The target is FliS from Paenibacillus, a chaperone of flagellar secretion. Its binding site is mostly helical: a stretch from E72 to Y86, which begins in a loop, joins residues from E104 to A126 and a small patch around P21.

Target sequence: MAPTPNYQQQYLKAKVETASPGDLTLLLYEELHRKLNMARVLYEKGQFPEMMDRLHGARSILYEFIATLNFEYEISHQLRQLYDYYIRRIGDFAVNKDISILDEVIEFAREYTDTWRQALAQVKSAKGKS

The binder is an antibody Fv, starting from: VH: QVQLVQSGAEVKKPGASVKVSCKASGYTFIRRPINWMRQAPGQGLEWMGWIQPVNGSTTYADKFQGRVTFTLDTSISTAYMELSRLRSDDTAVYYCARLAFFNLIGKSYWGQGTLVTVSS VL: DVVMTQSPLSLPVTLGQPASISCRSSQSLVIFFFIIMLHWYLQKPGQSPQLLIYLASNRASGVPDRFSGSGSGTDFTLKISRVEAEDVGVYYCMQTFSSPYTFGQGTKLEIK

Modelled complex:
Amino acid sequence: MAPTPNYQQQYLKAKVETASPGDLTLLLYEELHRKLNMARVLYEKGQFPEMMDRLHGARSILYEFIATLNFEYEISHQLRQLYDYYIRRIGDFAVNKDISILDEVIEFAREYTDTWRQALAQVKSAKGKS
Amino acid sequence: QVQLVQSGAEVKKPGASVKVSCKASGYTFIRRPINWMRQAPGQGLEWMGWIQPVNGSTTYADKFQGRVTFTLDTSISTAYMELSRLRSDDTAVYYCARLAFFNLIGKSYWGQGTLVTVSS
Amino acid sequence: DVVMTQSPLSLPVTLGQPASISCRSSQSLVIFFFIIMLHWYLQKPGQSPQLLIYLASNRASGVPDRFSGSGSGTDFTLKISRVEAEDVGVYYCMQTFSSPYTFGQGTKLEIK
Repeated sequence: MAPTPNYQQQYLKAKVETASPGDLTLLLYEELHRKLNMARVLYEKGQFPEMMDRLHGARSILYEFIATLNFEYEISHQLRQLYDYYIRRIGDFAVNKDISILDEVIEFAREYTDTWRQALAQVKSAKGKS
Repeated sequence: QVQLVQSGAEVKKPGASVKVSCKASGYTFIRRPINWMRQAPGQGLEWMGWIQPVNGSTTYADKFQGRVTFTLDTSISTAYMELSRLRSDDTAVYYCARLAFFNLIGKSYWGQGTLVTVSS
Repeated sequence: DVVMTQSPLSLPVTLGQPASISCRSSQSLVIFFFIIMLHWYLQKPGQSPQLLIYLASNRASGVPDRFSGSGSGTDFTLKISRVEAEDVGVYYCMQTFSSPYTFGQGTKLEIK
């Protein structure tokens, strides 16, 4: 039997709906990093409207991170300050086009994606050993 | 190589203030909070608070609120802890540290400690 | 405040024998549904504390595999499968779940 026309969309929806909160957070960090890297490529090509779409998307992800923080956790206060800072830096780059600012934000996204991936992998490994 | 180097030992009288420095190297200073701890002689570890270098935001443990101030000089990657109105029970080794979670998980870096002695 | 209670506070051990240290928190230390903000430090005589175990069960870089951490909820255990002379010092559990960060009272491990 051939799959329905919406098979790919149904598969993606099911994957997101079954992801753990940690998996969802990692997916968003990976998407943030991807959007910022694409913004850098678009900057080099002079495609500024498309670049701005990526930057708006990146800021949206950072706002989502802030909106989902639980401030009973002390680390959430630290993360809020960090996310607020990088939201401002994306705005600064959008105005002045100083590529060193975008590169700073890309490095942040890479580093925190790696950190979150590492934490998630270690928890899953420990869970499998129990 | 990540390193935190603190200022040298100090002797103070009650009522004075002390300012301990913590110079960081080997990592991007603005992306990592600096935590401050202390340890009185023969006692356990006590957390004093943290400072976030991206904007200077601080959290102080309630016990030290009103007496402790954390500051930064980001141009030289240095954090400072100032404790005022010193009492004899503030005699301790003071540590700055970069704690594990946002340091490539699995590593935590502490300064060598600064002995502050408060005696009349 | 989250209270961290260690036992025992003094732990004399014969070389080569196992050792076990308990740490209990006054509340759950889990953030983001799966991350346990509980860590173990060793402070050797005259040194700064050094990280042994992070996130309850993960050995820090360079820590021998005779050290292991376990636990969930509010009860945590550090184990040393075979105590060596270099393991002498004070062991602390630490929570970084909420302000103020708090340490257990410390467990002094000595060779008898």

Binder residues carry H: or L: for the heavy or light chain, target residues have no prefix, and numbering is sequential along each chain. All structures and binding effects here are computed, not measured.

## L:I35->F

What happens when an isoleucine in CDR-L1 becomes phenylalanine?

Prediction: Computed binding goes up. L:I35 touches only W116, whereas the ring also reaches A119, L120 and V123, probably covering this hydrophobic patch more fully. Next door, L:F34 trades L120 for P21. This mutant becomes the running best.

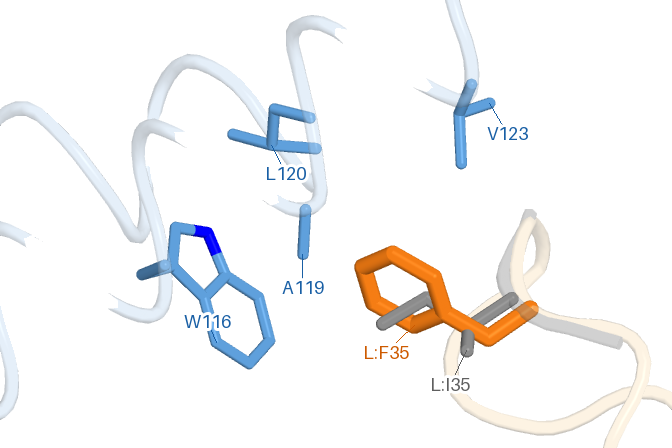
L:I35->F beside W116, A119, L120 and V123, with the old side chain gray, the new one orange and target residues blue. Dashes in these pictures mark polar contacts in a single prediction; only those that persist from model to model count as bonds in the text.

## L:S99->H

How does histidine fare in place of a CDR-L3 serine?

Prediction: The mutant comes out far behind. L:S99 rests against E74, but with histidine the complex cannot be modelled reliably. The ring may be too bulky for this spot, and serine stays.

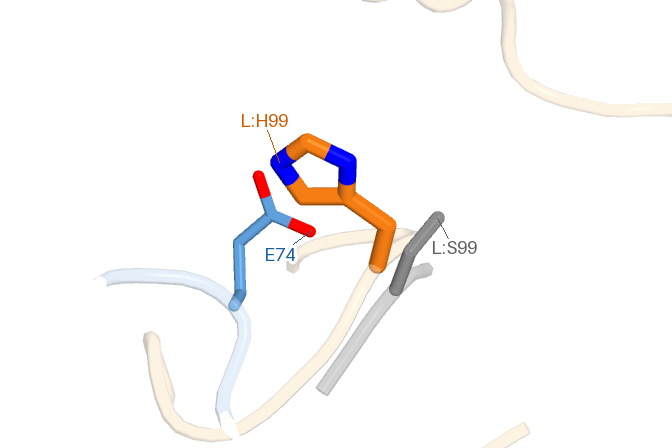
L:S99->H beside E74.

## L:F33->N

What does trading a CDR-L1 phenylalanine for polar asparagine do?

Prediction: The swap is predicted to be neutral. L:F33 lies against P21, while asparagine finds no lasting partner. L:F32 also loses I75, and L:F34 moves from P21 back to L120. The ring seems dispensable in this version of the loop, but the running best is unchanged.

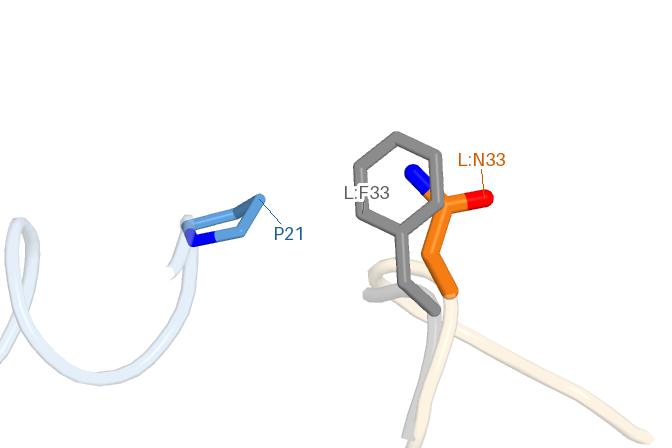
L:F33->N beside P21.

## H:Q52->F

What if a glutamine in CDR-H2 becomes aromatic?

Prediction: Predicted affinity increases greatly. H:Q52 hydrogen-bonds to the backbone of Q78 and leans on Q81. Phenylalanine gives up that bond but packs against Q78, Q81 and L82, while H:R31 gains a hydrogen bond to Y86. Burying nonpolar surface along this helix probably outweighs the lost bond. The swap joins L:I35->F in the running best.

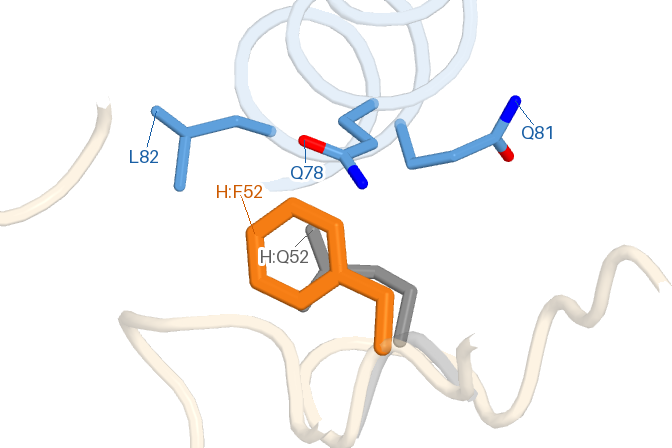
H:Q52->F with Q78, Q81 and L82.

## H:V54->L

How does lengthening a nearby CDR-H2 valine to leucine turn out?

Prediction: Predicted affinity is lower. Both side chains touch Y85, but leucine meets L82 where valine meets Q81. That exchange alone does not explain the drop, though the shorter, beta-branched valine may sit more comfortably here. Valine is kept.

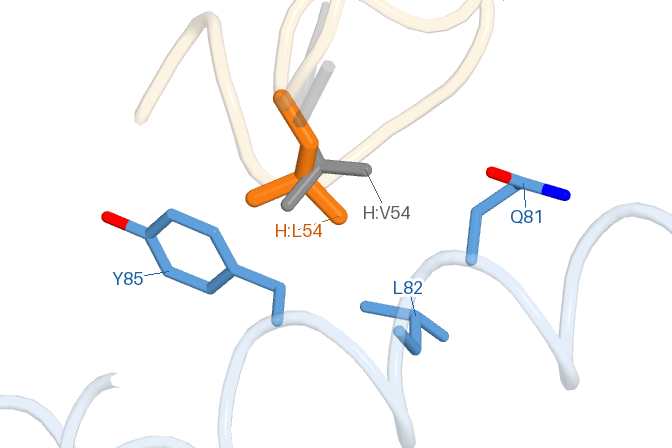
H:V54->L with Q81, L82 and Y85.

## H:F52->P

What follows if the new CDR-H2 phenylalanine becomes proline?

Prediction: Computed binding goes down sharply, and no dependable bound arrangement emerges. Proline probably cannot reach across Q78, Q81 and L82 as phenylalanine does, and its constrained backbone may distort the loop. H:F52 stays.

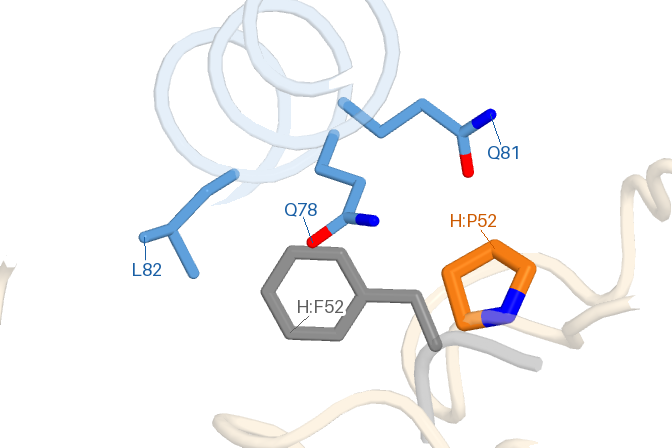
H:F52->P with Q78, Q81 and L82.

## L:S99->N

How does asparagine compare with serine at this CDR-L3 position?

Prediction: The two come out about level. Asparagine keeps the contact with E74; elsewhere, H:V54 picks up L82 and H:T59 loses its hydrogen bond to E74. Together with the histidine mutant, this suggests room for a modest polar side chain but not a ring. Serine is retained.

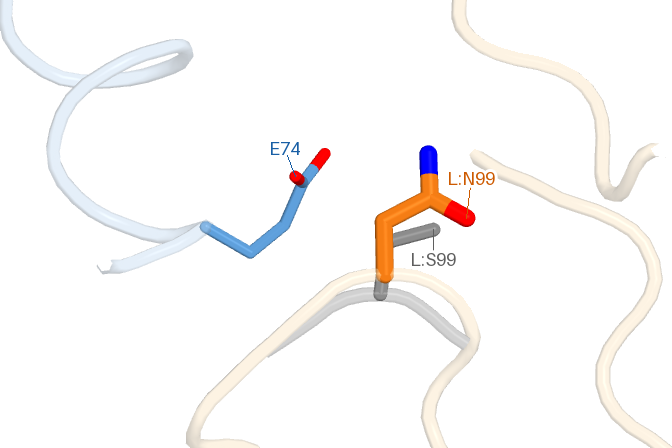
L:S99->N beside E74.

## H:P33->Y

What does tyrosine do in place of the CDR-H1 proline?

Prediction: The swap is predicted to be strongly deleterious. H:P33 sits against Q78, and the mutant yields no trustworthy model of the complex. Tyrosine may crowd the helix, or the loop may depend on proline's rigidity. The swap is dropped.

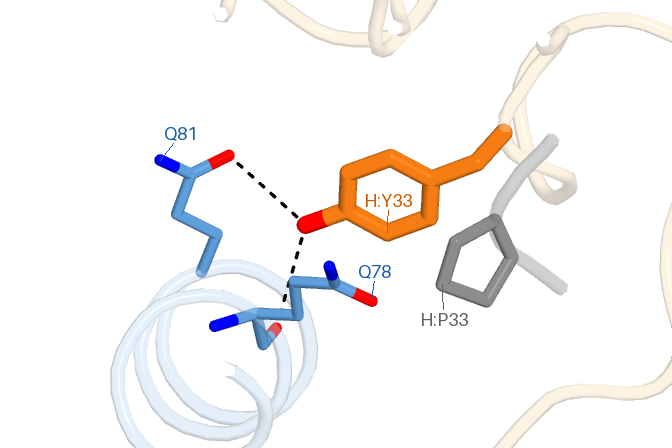
H:P33->Y with Q78 and Q81.

## H:F101->L

What happens when a CDR-H3 phenylalanine becomes leucine?

Prediction: Predicted affinity is essentially unchanged. In the running best H:F101 touches I75, whereas leucine meets L79 and Y112. One set of hydrophobic contacts appears to stand in for another, and phenylalanine remains.

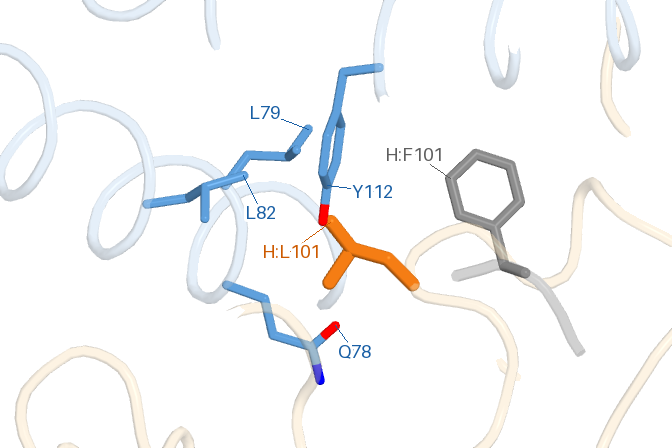
H:F101->L with Q78, L79, L82 and Y112, the old binder laid onto the new pose.

## H:F52->R

How does a positive charge fare in place of the CDR-H2 ring?

Prediction: Predicted affinity decreases steeply, and the binder cannot be placed with any certainty. Arginine has the length to span the surface formed by Q78, Q81 and L82, but none of them offers an opposite charge, so burying it is probably costly. The running best keeps H:F52.

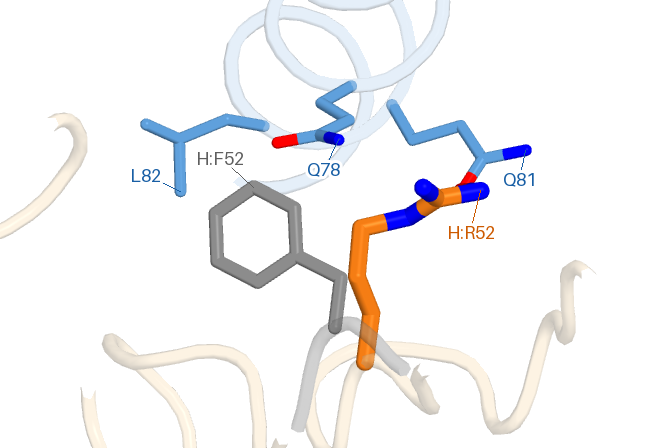
H:F52->R with Q78, Q81 and L82.

## H:L104->Y

What if a leucine in CDR-H3 grows into tyrosine?

Prediction: Computed binding holds steady. Leucine touches A119, and tyrosine lies against neighbouring Q118 instead. The position seems open enough for either, and the swap is not carried forward.

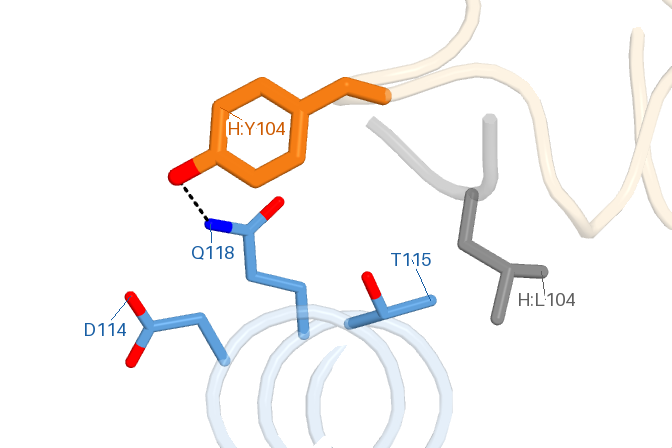
H:L104->Y with D114, T115 and Q118, the old binder laid onto the new pose.

## H:P33->Q

How does flexible, polar glutamine compare with the CDR-H1 proline?

Prediction: This mutant falls far behind in the prediction. Glutamine only grazes Q78, where proline packs. H:F101 gains Q78, L:I31 gains I75, and H:S57 exchanges packing for a hydrogen bond at Q81, but H:T59 and L:S99 both let go of E74. Since tyrosine also fares badly, proline's compact, rigid shape probably matters.

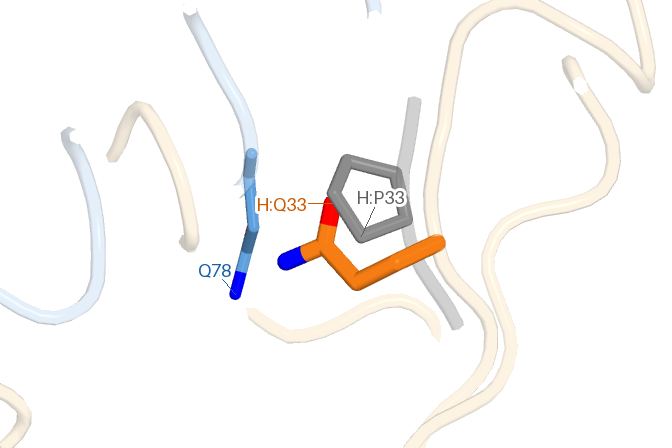
H:P33->Q beside Q78.

## L:F97->P

What comes of replacing a CDR-L3 phenylalanine with proline?

Prediction: Computed binding goes down. The hydrogen bond between this residue's backbone and that of E74 survives, but its packing against Y73 disappears, and L:F32 loses Y73 too. Aromatic packing around that tyrosine appears to count, so L:F97 stays.

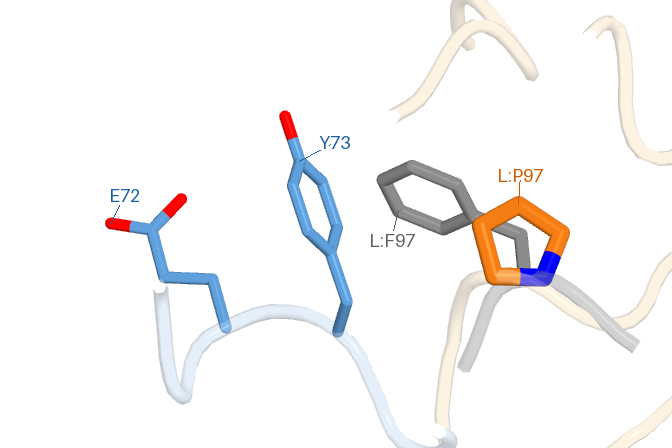
L:F97->P with E72 and Y73.

## H:T59->S

What does removing a methyl group from a CDR-H2 threonine do?

Prediction: The swap is predicted to be neutral. Serine's hydroxyl hydrogen-bonds to E74 just as threonine's does, suggesting that the methyl adds little. The running best keeps threonine.

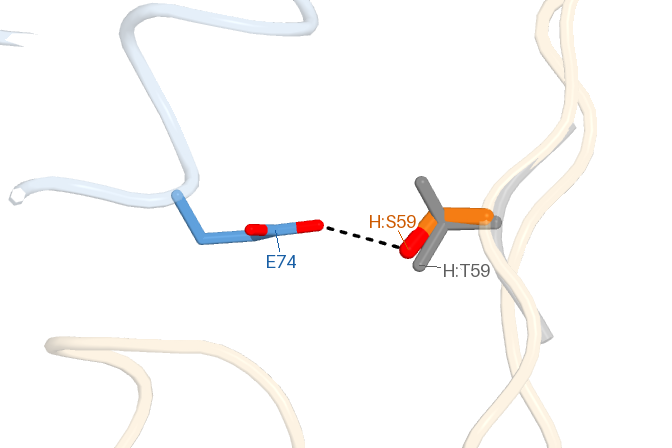
H:T59->S beside E74.

## L:F34->G

What happens when a CDR-L1 phenylalanine becomes glycine?

Prediction: Predicted affinity is higher. In the running best L:F34 contacts G22 and V123, while glycine merely brushes V123. Its neighbour L:F33, however, gains G22, T25 and W116. The freed space or glycine's flexibility probably lets that ring settle further into the site. This mutant becomes the running best.

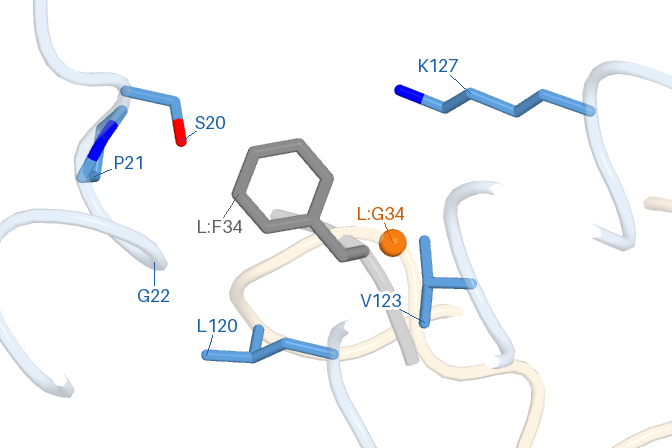
L:F34->G with S20, P21, G22, L120, V123 and K127.

## What FliS wants from a binder

The best design overall combines L:I35->F, H:Q52->F and L:F34->G. Its interface is modelled with confidence, and its predicted affinity is far higher than that of the start.

Final sequence: VH: QVQLVQSGAEVKKPGASVKVSCKASGYTFIRRPINWMRQAPGQGLEWMGWIFPVNGSTTYADKFQGRVTFTLDTSISTAYMELSRLRSDDTAVYYCARLAFFNLIGKSYWGQGTLVTVSS VL: DVVMTQSPLSLPVTLGQPASISCRSSQSLVIFFGFIMLHWYLQKPGQSPQLLIYLASNRASGVPDRFSGSGSGTDFTLKISRVEAEDVGVYYCMQTFSSPYTFGQGTKLEIK

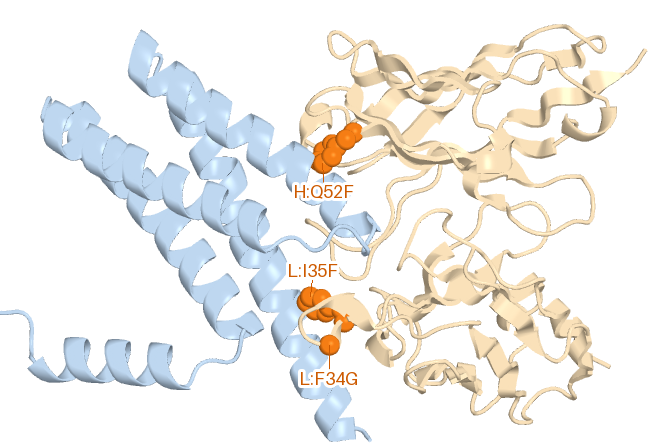
The final complex, with FliS pale blue, the binder pale orange and the side chains that differ from the start as orange spheres.

The predictions favor aromatic rings on two surfaces: H:F52 against Q78, Q81 and L82, and L:F35 against W116, A119, L120 and V123. They also favor glycine at L:34, with L:F33 lying across P21, G22, T25 and W116, so a loop can do better with one ring fewer.

Around these, they favor keeping compact H:P33 at Q78, short H:V54 at Q81 and Y85, aromatic L:F97 at Y73, and a small polar residue at L:99 beside E74. Salt bridges from H:R31 and H:R32 to E111 and hydrogen bonds from H:W50 to E74 and L:Y101 to Q78 appear in both the starting and final models, though no swap tests them. H:59, H:101 and H:104 each tolerate the one alternative tried.

The predictions argue against proline or arginine at H:52, tyrosine or glutamine at H:33, and histidine at L:99, and less strongly against leucine at H:54 and proline at L:97.